Biochemist: An arginine sits beside a row of helical leucines at this site on a Streptococcus bacteriocin immunity protein, our target.

The target sequence is: MMRNEFRERVEQLLQQKEINENSELSHLFRLAIQNLDRNEKYQTVMANLSQGLSLYLMTHHYQAPKSVIDFGLWIAKAPSQERGRLAFLQMLAQTLQGFR

The starting nanobody is: QVQLQESGGGLVQAGGSLRLSCAASGSISDIIVLGWYRQAPGKQRELVAAIESDGSLEYANSVKGRFTISRDNAANTVYLQMNSLKPEDTAVYYCNVVGYGDDGYPKAYWGQGTQVTVSS

Predicted starting complex, target first:
């Protein structure tokens, strides 16, 4: 169930113009699909994508399109995620510039 | 723009209860998360409780079973019910909203904080 939903969500993200035109984000998501197509373990693909996305968000101060933030929240629900959901929410709130 | 105002802090004996309120003014669209944070002197600000846009609730382990976050959509207000308070809960408590701005990018808004002091 989660494996099929993971692939579907990544494919939906890759259909968005803001992601396709972003070389860093599109690379992360395309690599995930490529590795699934090579029959790599779903959990490993998800963990690697989660790690790459976390680095992207940190280096861009969580300035990313809504769909990317929503995906980050979704993937943080998986029990095997290193950062955990509380850490993601805390970093999201504390890293953003407020007041606008 | 969003402005947040916390209220309900104060001095309370250990074992007591307090209810914090956070009134939001302004237009809030596409909310990602509503939360309460706290910061004790000399410590990092930490997440206490959060409500996500899908209704999911998150709590720090140190407050599970004692604190309850809730929201009144009609009043545009977020609450934190704090029961069985301990001296370790002493901190400034901050309300936080993360939502998307007009440019489609996330923005964070913080209140000025309300002091909670729990005496032994």
């Amino acid at each position: 169930m989660m494996r099929n939903e993971f692939r579907e969500r990544v494919e939906q993200l890759l259909q968005q113009k803001e992601i396709n035109e972003n070389s860093e984000l599109s690379h992360l998501f395309r690599l995930a699909i490529q590795n699934l197509d090579r029959n790599e373990k779903y959990q490993t693909v998800m963990a690697n994508l989660s790690q790459g996305l976390s680095l992207y968000l940190m280096t861009h101060h969580y300035q990313a399109p809504k769909s990317v933030i929503d995906f980050g929240l979704w993937i943080a629900k998986a029990p095997s995620q290193e950062r955990g959901r509380l850490a993601f929410l805390q970093m999201l709130a504390q890293t953003l510039q407020g007041f606008r | 723009q969003v402005q947040l105002q916390e209220s309900g802090g104060g001095l309370v004996q250990a074992g007591g209860s307090l209810r914090l309120s956070c009134a939001a003014s302004g237009s809030i669209s596409d909310i990602i998360v509503l939360g309460w944070y706290r910061q004790a002197p000399g410590k990092q600000r930490e997440l206490v409780a959060a409500i996500e846009s899908d209704g999911s609730l998150e709590y720090a382990n140190s407050v599970k079973g004692r604190f309850t976050i809730s929201r009144d959509n009609a009043a545009n207000t977020v609450y934190l019910q704090m029961n069985s308070l301990k001296p370790e809960d002493t901190a400034v408590y901050y309300c936080n909203v993360v939502g998307y701005g007009d440019d489609g990018y996330p923005k964070a808004y913080w209140g000025q904080g309300t002091q909670v002091t729990v005496s032994s």

How do they meet?

Structural biologist: All structures and binding changes here are computed predictions, not observations. Numbering is sequential along each chain, not by an antibody scheme. That arginine, target R85, forms salt bridges with binder E52 and E58. Binder V33, V98 and P106 rest against target L89, L92 and L96, respectively. Each trial is compared with the incumbent, the best design so far.

Biochemist: Hypothetically, would P106F make the binder worse or better at binding?

Structural biologist: Far worse, by prediction. Proline in CDR3 lies against target L96, whereas the variant has no reliable pose. Phenylalanine may be too bulky, or the loop may need proline's rigidity.

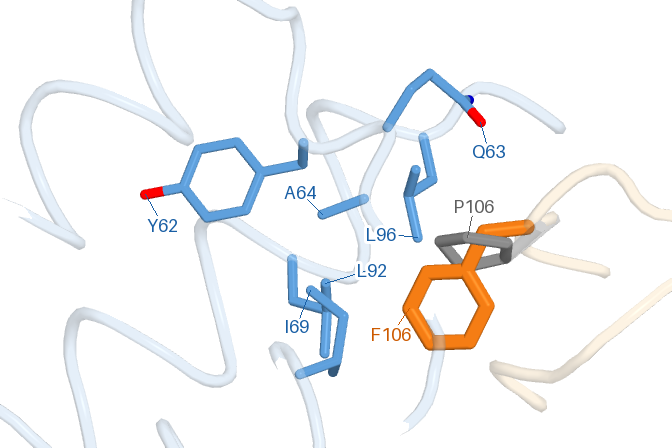
P106F near target Q63, L92 and L96, with the old side chain gray, the new one orange and target residues blue. Here and below, any dashes link polar atoms that lie close in one sampled model; a bond that most other predictions lack is treated as absent in the text.

Biochemist: With E52D/Y100S, would the complex be more or less stable?

Structural biologist: Much less stable, the model says. E52 in CDR2 contacts target R85 and L89, while Y100 in CDR3 leans on target K66 and hydrogen-bonds to its backbone. Both replacements shorten side chains and no dependable pose emerges, so neither can be blamed alone.

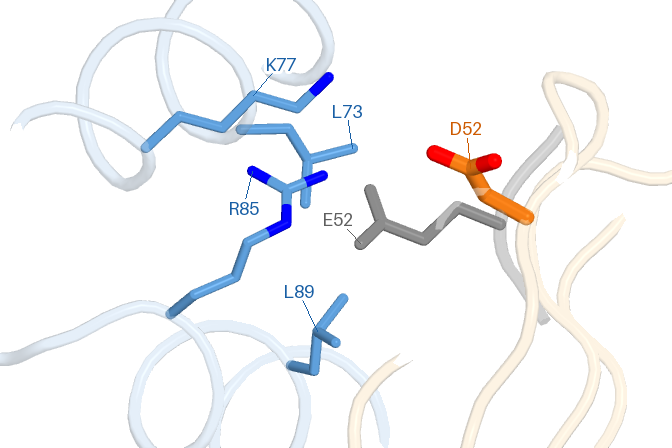
E52D laid onto the earlier design's pose, near target K77, R85 and L89.

Biochemist: I need a binder at least as good as the incumbent. Does Y100D clear that bar?

Structural biologist: No, it is predicted to fall far short, again without a trustworthy pose. An acid near target K66 sounds attractive, but it removes the ring lying against that lysine and might be repelled by target D70.

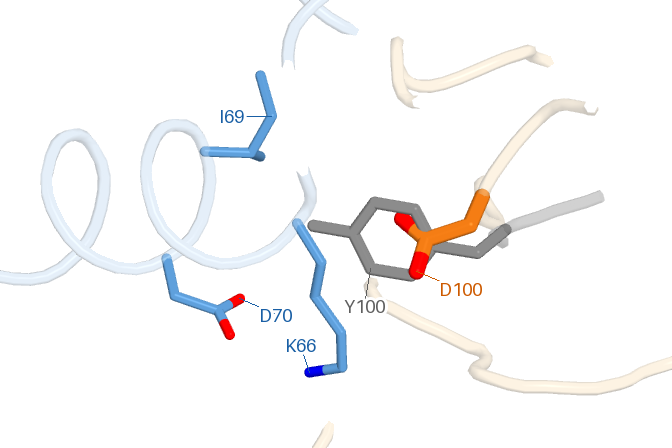
Y100D laid onto the earlier design's pose, near target K66, I69 and D70.

Biochemist: Predict the consequence of E52V for target engagement.

Structural biologist: Probably stronger engagement, making this the incumbent. Valine gives up the salt bridge and only grazes target L73, R85 and L89. However, binder D54 now pairs with R85, S56 hydrogen-bonds to it, and Y100 bonds to the backbone of target A64, although some contacts with target Q90, A93 and Q94 disappear. I infer that a nonpolar group suits this spot between leucines, leaving the arginine to its neighbours.

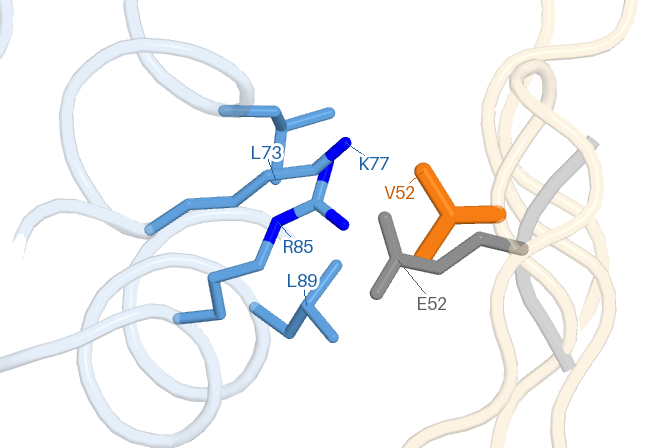
E52V among target L73, K77, R85 and L89.

Biochemist: Were the binder to carry Y59F, how would it fare?

Structural biologist: Likely on par, so the incumbent stays. Either ring at this CDR2 position merely brushes target L86, and the hydroxyl seems to contribute little.

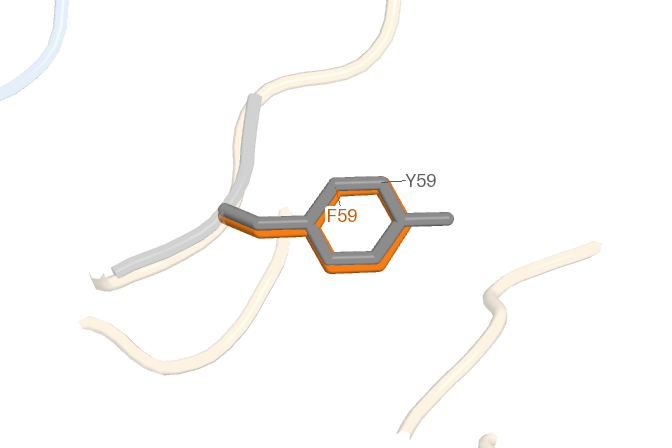
Y59F, with no target residue close enough to be drawn.

Biochemist: Would A50L/E58N make binding worse or better?

Structural biologist: Far worse, in the prediction. In CDR2, A50 just reaches target L89, while E58 lies against L89 and forms a salt bridge with target R85. The variant cannot be placed reliably. Leucine could crowd the interface and asparagine removes the charge, but their effects cannot be separated.

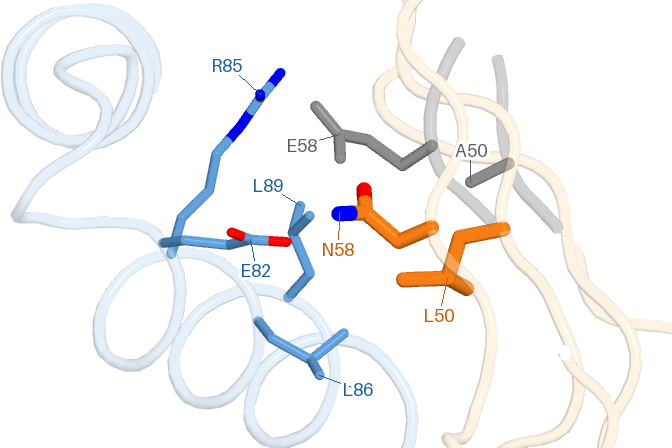
A50L/E58N near target R85, L86 and L89.

Biochemist: If V98Q went in, would the complex be more or less stable?

Structural biologist: Much less stable, as modelled. Valine in CDR3 sits against target L92, and glutamine reaches both L92 and A93. The added contact probably cannot repay the cost of putting a longer, polar side chain on a hydrophobic surface.

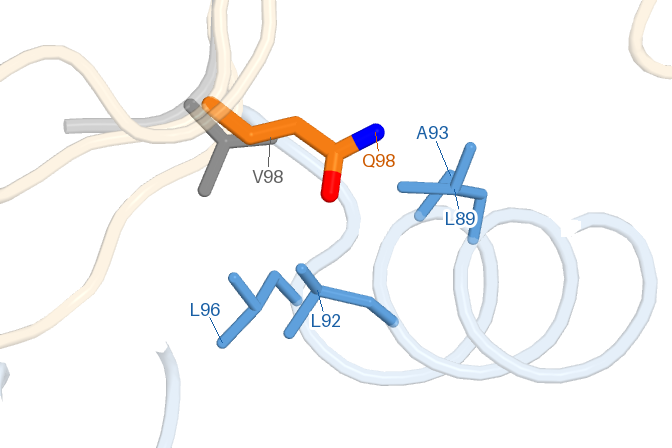
V98Q facing target L89, L92, A93 and L96.

Biochemist: Does Y105P at least equal the incumbent?

Structural biologist: Yes, it is expected to match it, without displacing it. Tyrosine in CDR3 rests on target Q63, which proline hardly reaches. That ring contact appears dispensable.

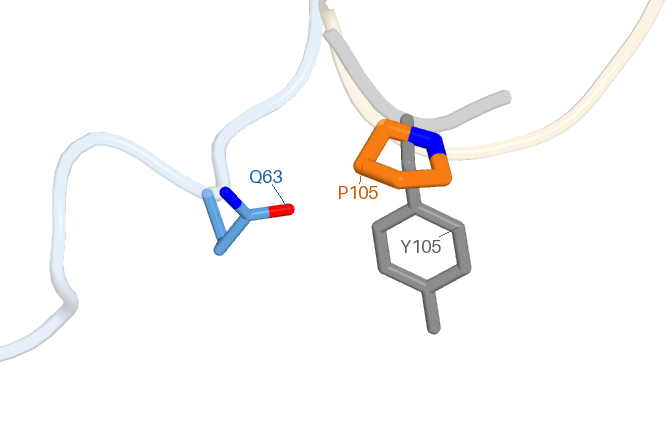
Y105P beside target Q63.

Biochemist: What do you predict for engagement with G55D/K107Y?

Structural biologist: Probably stronger engagement, and both replacements carry forward. Position 55 in CDR2 has no persistent target contact either way. In CDR3, lysine only skims target L96 and F99, whereas tyrosine lies against target R100. Exchanging a positive charge for a ring beside an arginine could help, but so could the aspartate, indirectly. Neither earns the credit alone.

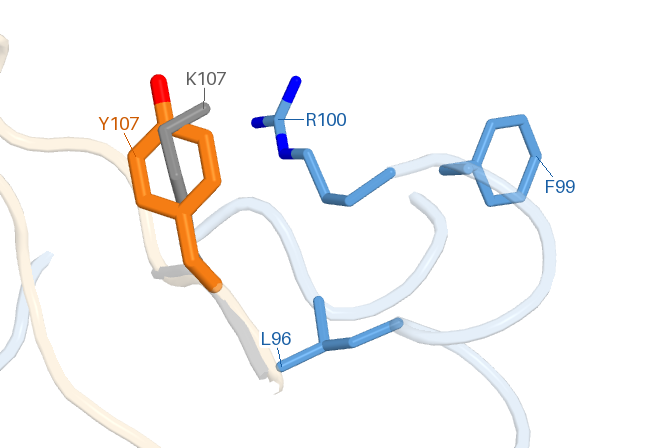
K107Y near target L96, F99 and R100.

Biochemist: How would a binder carrying D30T fare?

Structural biologist: Likely on par, so D30 stays. Both side chains rest against target K66 from CDR1, suggesting that the charge matters little. Contacts with target Q90, A93 and Q94 return elsewhere, without a predicted benefit.

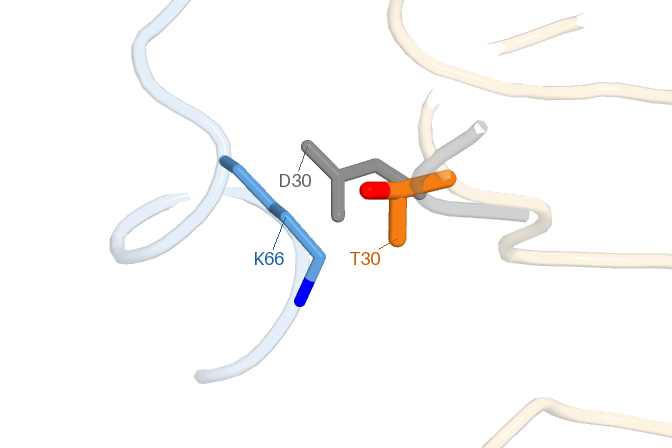
D30T beside target K66.

Biochemist: Hypothetically, would I32K worsen or improve binding?

Structural biologist: It is predicted to worsen it greatly. Isoleucine in CDR1 nestles against target K66 and I69, and the lysine variant has no credible pose. Presumably it sacrifices hydrophobic contact while bringing like charges together.

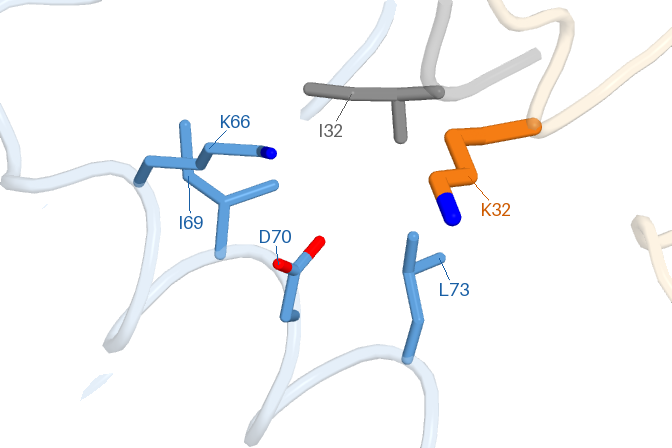
I32K near target K66, I69, D70 and L73.

Biochemist: Would V52I leave the complex more or less stable?

Structural biologist: About equally stable, by computation, so valine remains. In this incumbent, valine rests against target R85, while isoleucine favours target L89. Either branched, nonpolar side chain seems acceptable.

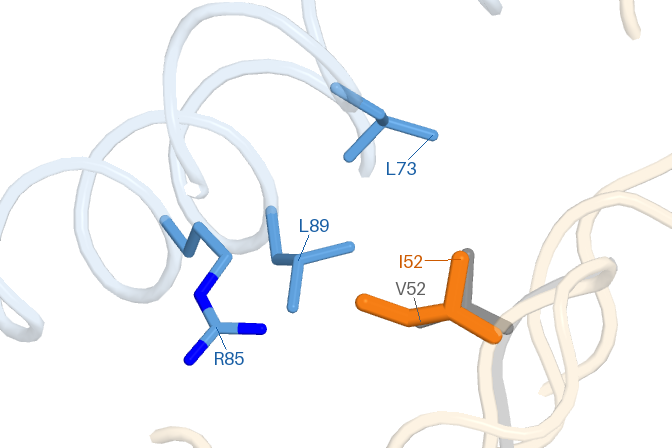
V52I among target L73, R85 and L89.

Biochemist: Does S56I clear the bar set by the incumbent?

Structural biologist: No, it is predicted to fall short. Serine in CDR2 hydrogen-bonds to target R85, which isoleucine only brushes, and binder D54 loses its salt bridge to that arginine. V98 gains contact with target A93, but the polar network around R85 seems to matter more.

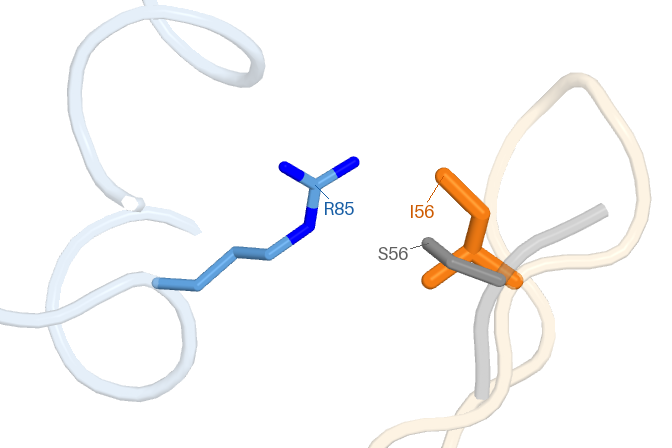
S56I beside target R85.

Biochemist: Predict the effect of V33I/V98L on engagement.

Structural biologist: Probably much weaker engagement. Position 33 in CDR1 keeps its contact with target L89, and L98 touches target A93 as well as L92. Those contacts don't explain the drop. Crowding is plausible, since both side chains grow and glutamine at 98 also fares badly, but either replacement could be responsible.

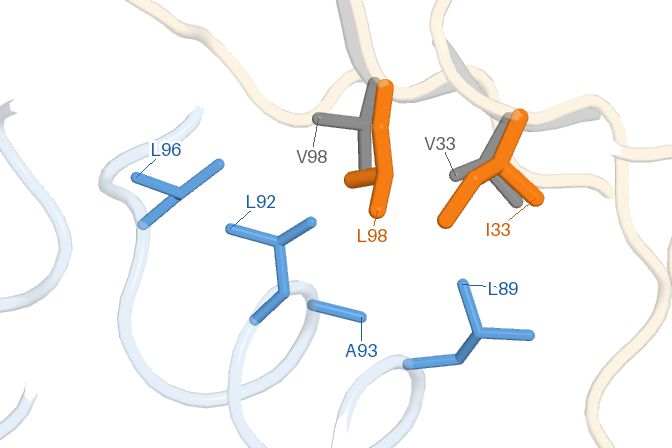
V33I/V98L facing target L89, L92, A93 and L96.

Biochemist: Were the present incumbent to carry Y100D, how would it fare?

Structural biologist: Likely far worse. Tyrosine here spreads across target A64, P65, K66 and I69 and hydrogen-bonds to the A64 backbone. With aspartate the binder shifts, and D100 pairs with target K77, which binder D54 relinquishes. Binder I32 also leaves target I69, and Y37 loses its bond to the target L89 backbone. The new salt bridge apparently cannot replace the ring's broad contact.

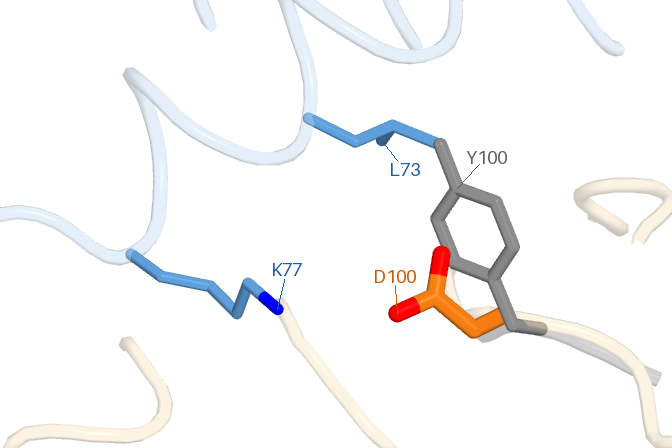
Y100D near target L73 and K77, with the old binder laid onto the new pose.

Biochemist: Would Y100Q make it worse or better at binding?

Structural biologist: Worse, in the model, though less severely than aspartate. Glutamine keeps contact with target K66 but loses the rest of tyrosine's patch, including the backbone bond. Binder Y105 takes over from P106 at target Q63. A neutral, longer side chain seems only a partial substitute for the ring.

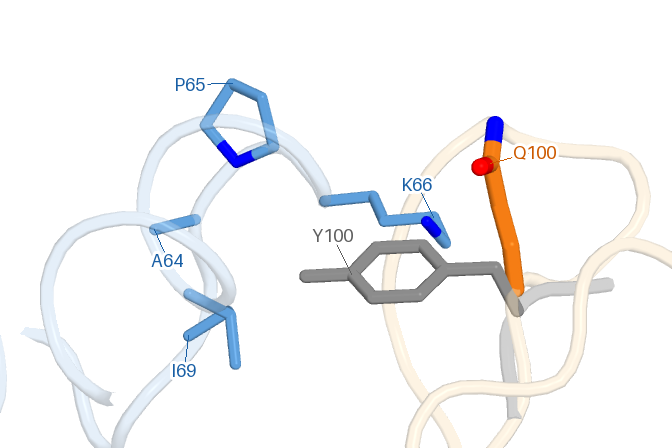
Y100Q near target A64, P65, K66 and I69.

Biochemist: If S53N went in, would the complex be more or less stable?

Structural biologist: More stable, by prediction, and it becomes the incumbent. Serine in CDR2 scarcely reaches target D70, while asparagine hydrogen-bonds to it. The longer amide probably bridges the gap. Binder V98 also gains contact with target A93.

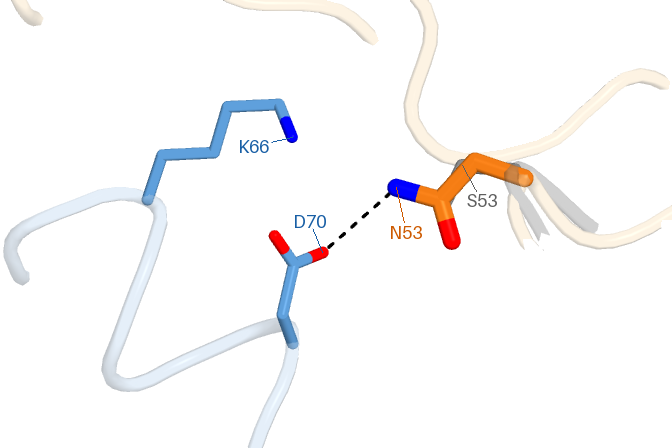
S53N near target K66 and D70.

Biochemist: Is V52E/Y107K at least as good as that incumbent?

Structural biologist: No, it is predicted to fall far short. Glutamate restores the salt bridge with target R85, where valine makes only glancing contact, and either residue at 107 just skims target L96. Binder Y100 now bonds to target D70 and the K66 backbone, while N53 loses D70, I32 loses K66 and L47 loses target L89. This fits the earlier preference for valine, although the paired reversions cannot be disentangled.

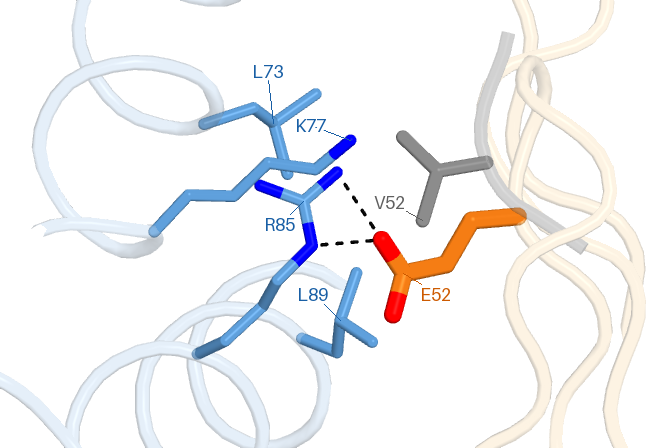
V52E among target L73, K77, R85 and L89.

Biochemist: Which design comes out best overall?

Structural biologist: The one carrying E52V/S53N/G55D/K107Y. It is predicted to bind far better than the start, with moderate confidence in its interface.

Its sequence is: QVQLQESGGGLVQAGGSLRLSCAASGSISDIIVLGWYRQAPGKQRELVAAIVNDDSLEYANSVKGRFTISRDNAANTVYLQMNSLKPEDTAVYYCNVVGYGDDGYPYAYWGQGTQVTVSS

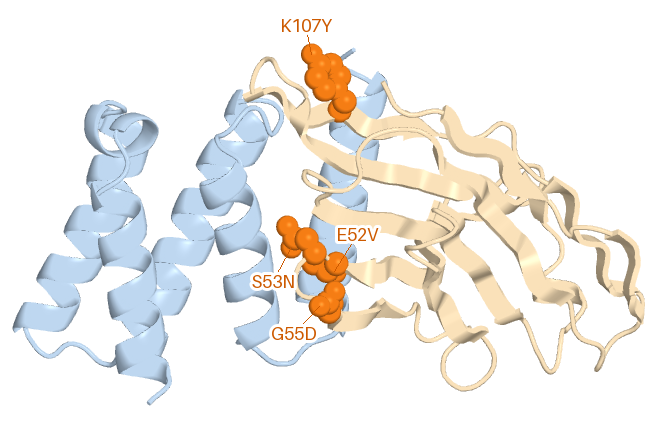
The whole final complex, with the target pale blue, the binder pale orange and side chains that differ from the start as orange spheres.

Biochemist: So what does this target want from a binder?

Structural biologist: The predictions favour compact, nonpolar side chains along the target's leucines: V33 against L89, V98 against L92 and A93, and P106 against L96. Framework Y37, L47 and W110 cover the same helix, though they go unvaried. Around target K66 and I69, the preference is for hydrophobic I32 and aromatic Y100.

Target R85 is best served by binder D54, S56 and E58, with valine or isoleucine at 52, and target D70 by a hydrogen-bonding asparagine at 53. D55 and Y107 are favoured as a pair, though neither is a firm contact in the final model. Positions 30, 59 and 105 tolerate the replacements tried.

The predictions argue against a larger side chain at 98 or 106, a positive charge at 32, and losing the ring at 100 or the hydroxyl at 56. They also warn against judging by salt bridges alone, since those made from 52 and 100 come with poorer modelled binding.